Biochemist: The target is an aminoglycoside phosphotransferase from Pseudomonadota, with this sequence: MAEWPRGWWPIENLDHRRAFREELEAEVGAGHLLKGMALDAIARRDGSDDYLFAAEDGRVAEVRLTFGNHPERPPWPEAVLYESLEAWRRSRRGDMQN

The starting minibinder is: SKEVDKEIDEEELEEILEKFSKMSEEEKEKKKRKLGFFLLEKGKFKSAEEFEKKDIKSILKFYREKAKKGSEPVRNFLRGFLA

Here is the predicted structure of the unmutated complex.
Amino acid sequence: MAEWPRGWWPIENLDHRRAFREELEAEVGAGHLLKGMALDAIARRDGSDDYLFAAEDGRVAEVRLTFGNHPERPPWPEAVLYESLEAWRRSRRGDMQN
Amino acid sequence: SKEVDKEIDEEELEEILEKFSKMSEEEKEKKKRKLGFFLLEKGKFKSAEEFEKKDIKSILKFYREKAKKGSEPVRNFLRGFLA
């Protein structure tokens, strides 16, 4: 099990994961970094619009959703793609302290 | 602060509703969806379909009552809703 950085919480309810996945899919328009990727919501950042999505190939995306429920003009929703969950966790090393 | 801990009274709710009414239609939709997802996470909705067609005023009035009962997370969310 991955340890979550401070302020991040897993999304375990399948209906919730579907709802966030569908919102991301609605926002990703032509030319977006994430276009064409199959992504699933796995975590959220408390107090923000930031969500973590996992791809089938092991990459993860940290995405700031707009909640517009329509295609956004890139670069929105703003996203940072990481090679793996562990790479993302390393970017949050200061938040992982006991 | 003291203001962060106060219940949302009728005047404050009316101020929130007035600010909402002055938003563009795009901003209103985004704020409505953000509130809907917040309530989904709090267990008030089971799916996005439950909030997508609800009137935002009805949703806000419902959660004003919960904020009056000292629900700090709800009060903080409502005060930040229009920030």
């Amino acid at each position: 099990m991955a340890e979550w950085p401070r302020g991040w919480w897993p999304i375990e309810n399948l209906d919730h994961r579907r709802a966030f996945r569908e919102e991301l899919e609605a926002e990703v328009g032509a030319g977006h970094l994430l276009k064409g990727m199959a992504l699933d919501a796995i975590a959220r950042r408390d107090g923000s619009d930031d969500y973590l999505f996992a791809a089938e190939d092991g990459r993860v995306a940290e995405v700031r959703l707009t909640f517009g429920n329509h295609p956004e003009r890139p670069p929105w929703p703003e996203a940072v793609l990481y090679e793996s969950l562990e790479a993302w966790r390393r970017s949050r090393r200061g938040d992982m302290q006991n | 602060s003291k203001e962060v801990d106060k219940e949302i009274d009728e005047e404050e709710l009316e101020e929130i509703l007035e600010k909402f009414s002055k938003m563009s239609e795009e901003e209103k939709e985004k704020k409505k969806r953000k509130l809907g997802f917040f309530l989904l996470e709090k267990g008030k909705f089971k799916s996005a379909e439950e909030f997508e067609k609800k009137d935002i005023k009805s949703i806000l009035k419902f959660y004003r009552e919960k904020a009056k009962k000292g629900s700090e997370p709800v009060r903080n969310f409502l005060r930040g809703f229009l920030a």

Structural biologist: All the structures and binding effects here come from computational prediction, not laboratory measurement.

Biochemist: With F to P at binder position 37, does the mutant bind less or more avidly than the starting design, our reference?

Structural biologist: Less avidly, the prediction says. F37, in the binder's second helix, lies against target A19, F20, E23 and F67. With proline, the binder has no reliable placement. Losing the ring and distorting the helix could both contribute.

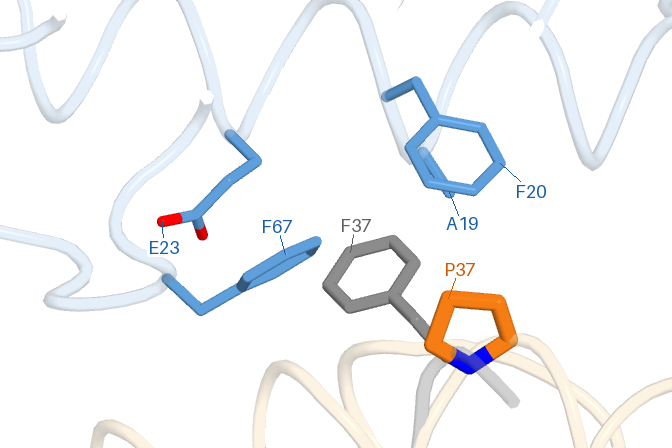
F to P at position 37, overlaid on the reference pose near target A19, F20, E23 and F67, with the old side chain gray, the new orange and target residues blue. These views use one predicted model apiece and draw its polar contacts as dashes; some don't hold up in repeat predictions, and the text doesn't count them.

Biochemist: Is the mutant with E to T at position 26 worse at binding than the reference?

Structural biologist: Yes, it is predicted to be worse. E26, in the same helix, only grazes target H70, yet threonine leaves the binding arrangement uncertain. So faint a contact explains little, though threonine's branched side chain may suit the helix poorly.

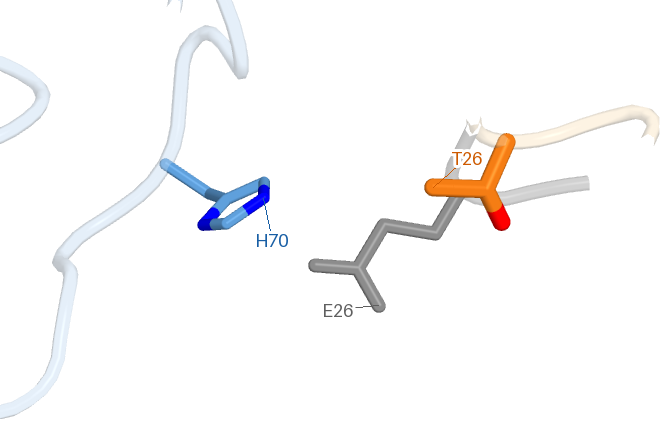
E to T at position 26, beside target H70.

Biochemist: Do E to N at position 29 and K to F at position 30 together make a weaker or stronger partner?

Structural biologist: Weaker, it appears from the model. Binder E29 just brushes target F67, while K30 rests against F67 and G68 and forms a salt bridge with E72. The mutant cannot be placed confidently. Phenylalanine cannot supply that salt bridge, but either edit could be responsible.

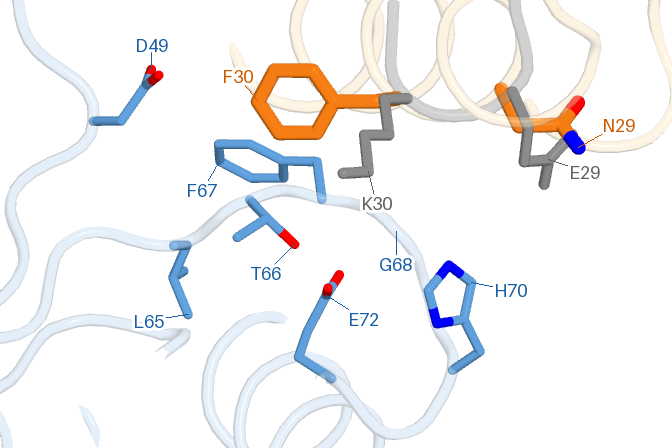
E to N at position 29 and K to F at position 30, overlaid on the reference pose near target F67, G68 and E72.

Biochemist: Does K to R at position 30 give a stronger binder?

Structural biologist: Yes, far stronger in the prediction, and it becomes the reference. Arginine keeps lysine's contact with target G68 and salt bridge to E72, loses the F67 contact, and hydrogen-bonds to T66, including its backbone. Its broad guanidinium group probably helps by serving several partners at once. Binder E26 and R33 also gain hydrogen bonds, to target H70 and N69 respectively.

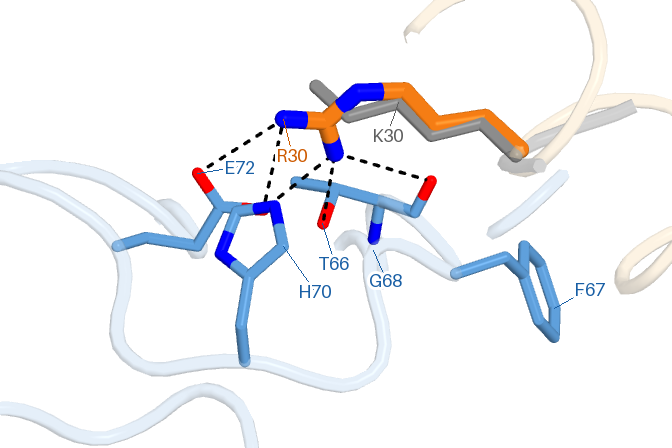
K to R at position 30, with target T66, F67, G68 and E72.

Biochemist: With E to Y at position 26 and R to Y at position 30, is binding less or more avid?

Structural biologist: Much less avid, as computed. E26 hydrogen-bonds to target H70, despite sitting near the like-charged E72, and R30 links T66, G68 and E72. With both tyrosines, no dependable pose emerges. Losing arginine's charge is a plausible cause, though the edits cannot be separated.

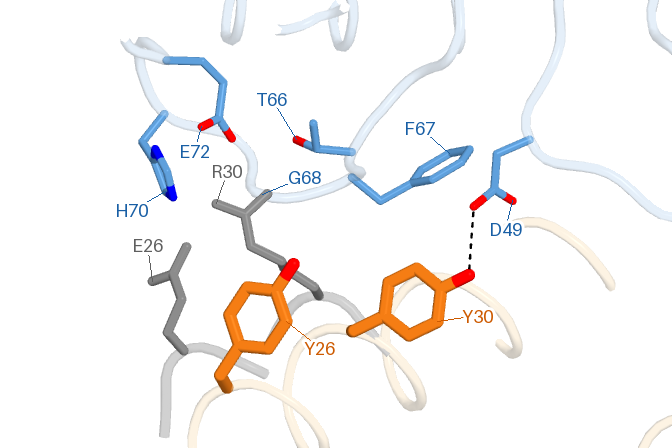
E to Y at position 26 and R to Y at position 30, near target T66, G68, H70 and E72.

Biochemist: Is the mutant with E to F at position 41 worse at binding?

Structural biologist: Yes, far worse in the model. E41, further along the second helix, touches target F20 and forms a salt bridge with R44. The phenylalanine here meets only R44, so it seems to surrender the charge pair without finding a hydrophobic seat.

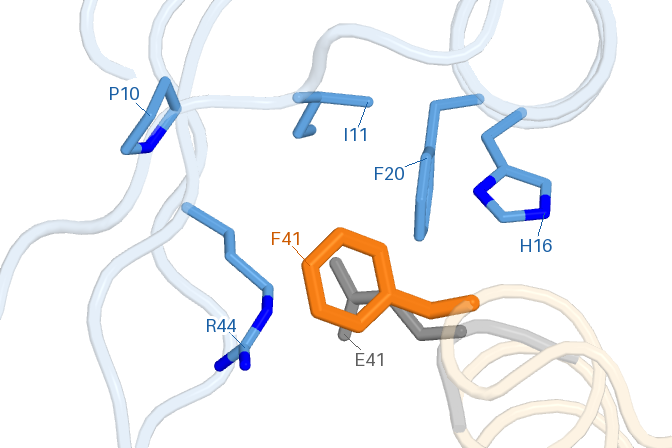
E to F at position 41, near target F20 and R44.

Biochemist: Does E to F at position 41 with K to E at position 66 make a weaker or stronger partner?

Structural biologist: Stronger, the prediction suggests, so both edits enter the reference. This time the ring replaces the salt bridge with packing against target I11, F20 and R44, and binder L40 gains contact with A19. Position 66, in the binder's fourth helix, makes no lasting target contact as either residue. Its charge reversal is all that distinguishes this mutant from the previous one, so it presumably acts indirectly; the contacts do not show how.

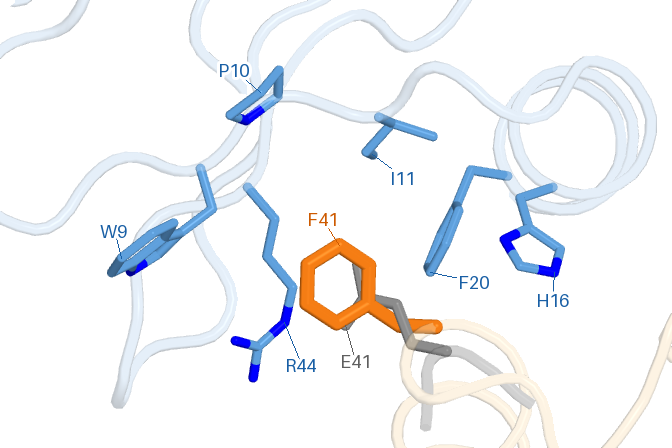
E to F at position 41, with target I11, F20 and R44.

Biochemist: Do K to R at position 34 and E to K at position 52 give a stronger binder?

Structural biologist: No, a weaker one is predicted. Like lysine, R34 touches target F67 and pairs with D49. Position 52, in the third helix, loses a glancing contact with target N69. Binder R30 and R33 make new contacts around target F67, but R33 loses its salt bridge to E23 and hydrogen bond to N69, and L40 leaves A19. That may be a poor trade, attributable to neither edit alone.

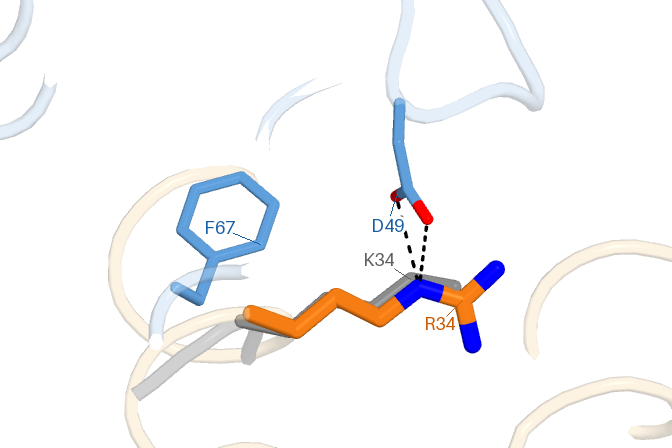
K to R at position 34, with target D49 and F67.

Biochemist: With I to L at position 59, is binding less or more avid?

Structural biologist: More avid, by prediction, and the edit is kept. Neither side chain, in the fourth helix, steadily touches the target, although binder P73 now meets target W9. Leucine generally suits helices better and may adjust the fold, but that is an inference.

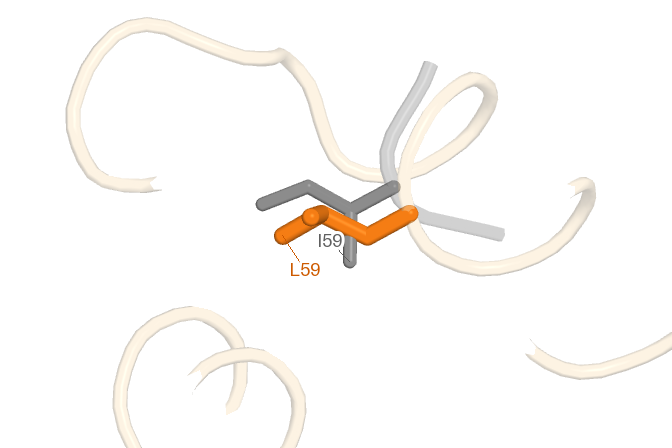
I to L at position 59, with no target residue close enough to draw.

Biochemist: Is the mutant with L to N at position 40 worse at binding?

Structural biologist: Yes, it is expected to be far worse. L40 nestles against H16, A19 and F20 on a target helix and shares a backbone hydrogen bond with H16. With asparagine, the binder finds no trustworthy position. A polar amide probably cannot replace leucine on this largely nonpolar patch.

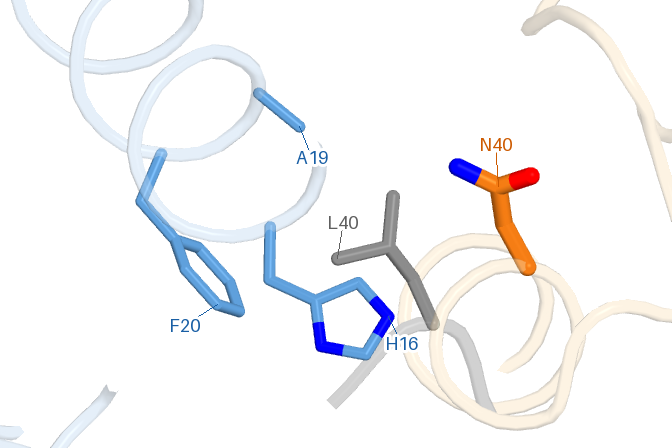
L to N at position 40, with target H16, A19 and F20.

Biochemist: Does G to N at position 80 make a weaker or stronger partner?

Structural biologist: Stronger, according to the model, and this becomes the reference. Glycine, in the binder's fifth helix, has no steady contact. Asparagine reaches target G47 and S48 and hydrogen-bonds to D49, so an amide seems well matched to this polar loop.

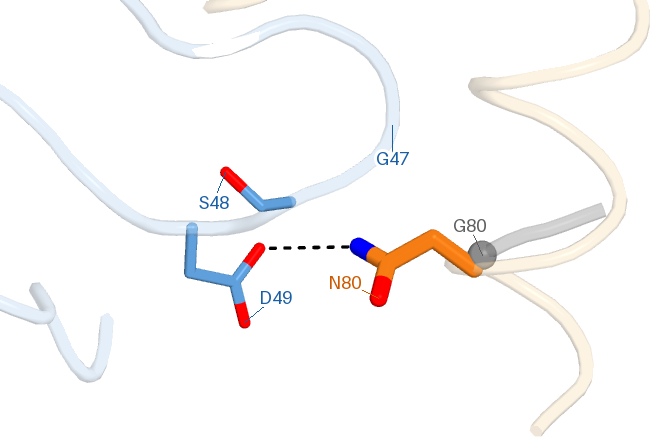
G to N at position 80, with target G47, S48 and D49.

Biochemist: Do E to R at position 29 and Y to L at position 63 give a stronger binder?

Structural biologist: Yes, stronger as modelled, and both are carried forward. Where glutamate only skims target F67, arginine hydrogen-bonds to the backbone of G68. Position 63, in the fourth helix, stays off the interface. The new bond is an attractive explanation, but leucine could contribute through the fold.

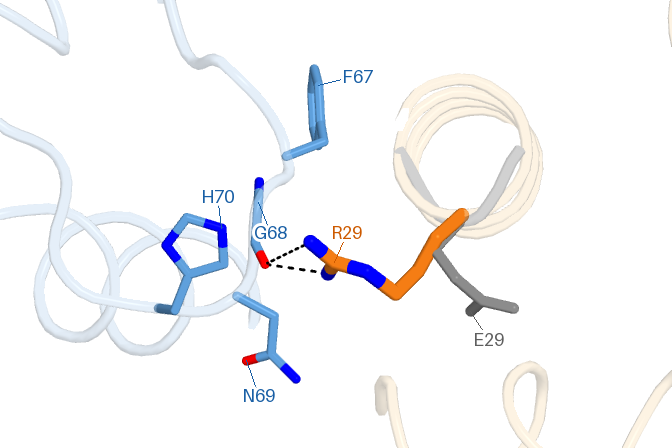
E to R at position 29, near target F67 and G68.

Biochemist: With R to S at position 29 and G to T at position 43, is binding less or more avid?

Structural biologist: Far less avid, the prediction indicates. Serine, probably too short, loses the bond to target G68. Threonine loses glycine's light touch on target H16 and may strain its own loop. Binder F38 and L40 also part from target R44 and A19 respectively, although R30 gains F67. Either edit could be the cause.

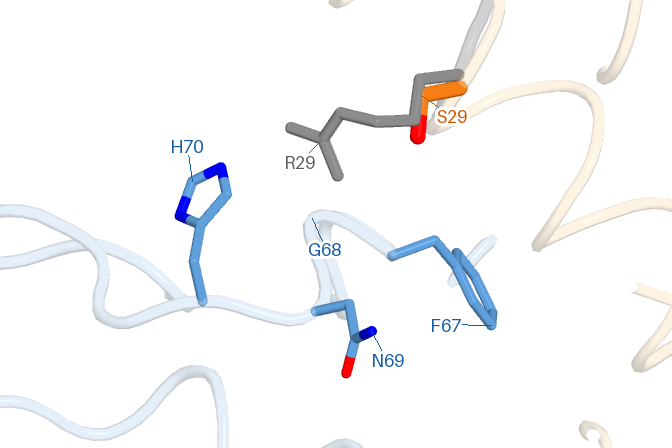
R to S at position 29, near target F67, G68 and N69.

Biochemist: Is the mutant with F to L at position 45 worse at binding?

Structural biologist: Yes, worse by prediction. F45, in the loop after the second helix, shares a backbone hydrogen bond with target H16, which disappears with leucine. Binder F41 gains target W9, but K34 fits less closely against D49 and L40 leaves A19. The ring may be holding the loop in shape.

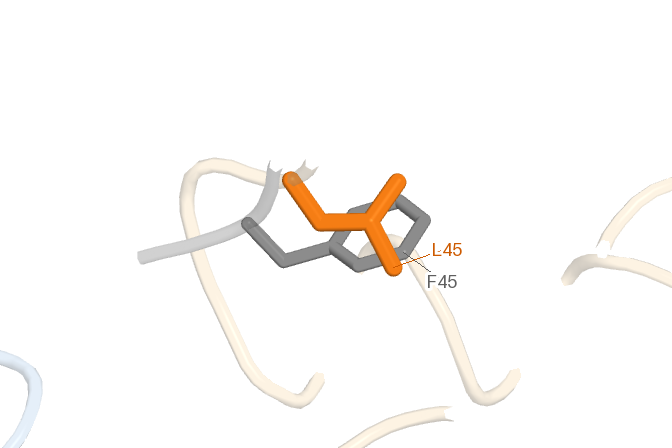
F to L at position 45, with no target residue close enough to draw.

Biochemist: Does F to M at position 38 make a weaker or stronger partner?

Structural biologist: Much weaker, it appears from the prediction. F38, in the second helix, lies against target R44, which methionine hardly reaches. Binder F45 also loses its bond to target H16, and N76 its hold on D46. The rigid ring may both suit arginine and brace neighboring parts of the binder.

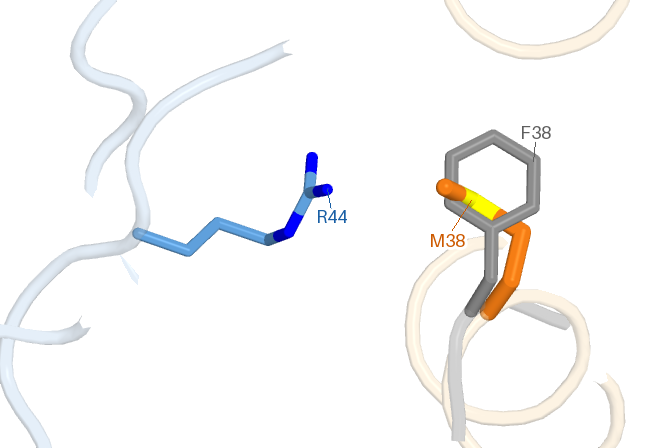
F to M at position 38, beside target R44.

Biochemist: Does F to S at position 41 give a stronger binder?

Structural biologist: No, it is predicted to be about equivalent, so the reference stands. Serine keeps contact with target R44 but loses I11 and F20. Binder F38 leaves R44 and the like-charged K42 approaches it, while R30 gains target F67. These contacts do not explain the tie, but the ring seems dispensable in this background.

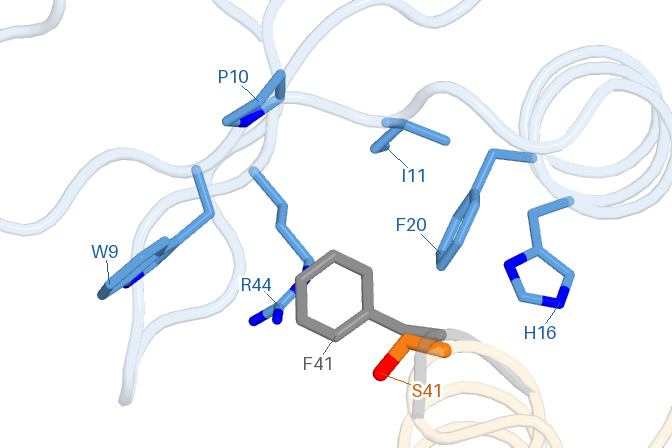
F to S at position 41, near target I11, F20 and R44.

Biochemist: Which design is best overall?

Structural biologist: The one with R29, R30, F41, L59, L63, E66 and N80. It has a confidently modelled interface and is predicted to bind far better than the start: SKEVDKEIDEEELEEILEKFSKMSEEEKRRKKRKLGFFLLFKGKFKSAEEFEKKDIKSLLKFLREEAKKGSEPVRNFLRNFLA

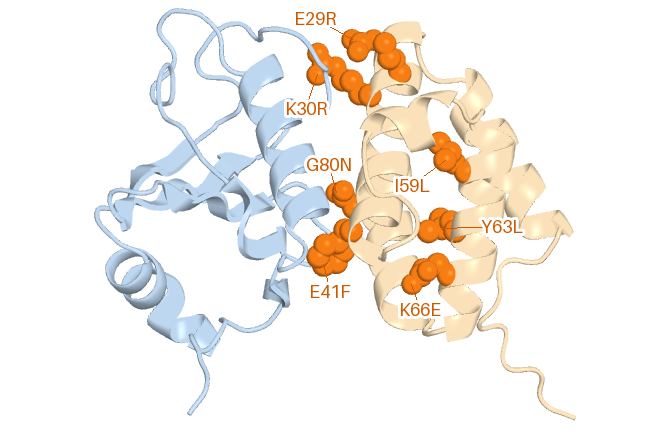
The final complex, with the target pale blue, the binder pale orange and side chains that differ from the start as orange spheres.

Biochemist: What does this target want from a binder?

Structural biologist: The predictions favor a helix with charged and hydrophobic stretches. Binder R30 engages target T66 and E72, supported by E26 at H70, R33 at E23 and N69, K34 at D49 and, less certainly, R29 at G68. Binder F37 and L40 cover the patch around target A19 and F20, F38 meets R44, and F45 appears to support the loop beside H16. Amides at binder positions 76 and 80 hydrogen-bond to target D46 and D49.

Position 41 depends on its surroundings, and positions away from the interface, such as 59 and 66, can still matter. The predictions argue against proline at 37, threonine at 26, a polar amide at 40 and giving up the rings at 38 or 45. Aromatics at 30 also look unpromising, though they appear only alongside other edits.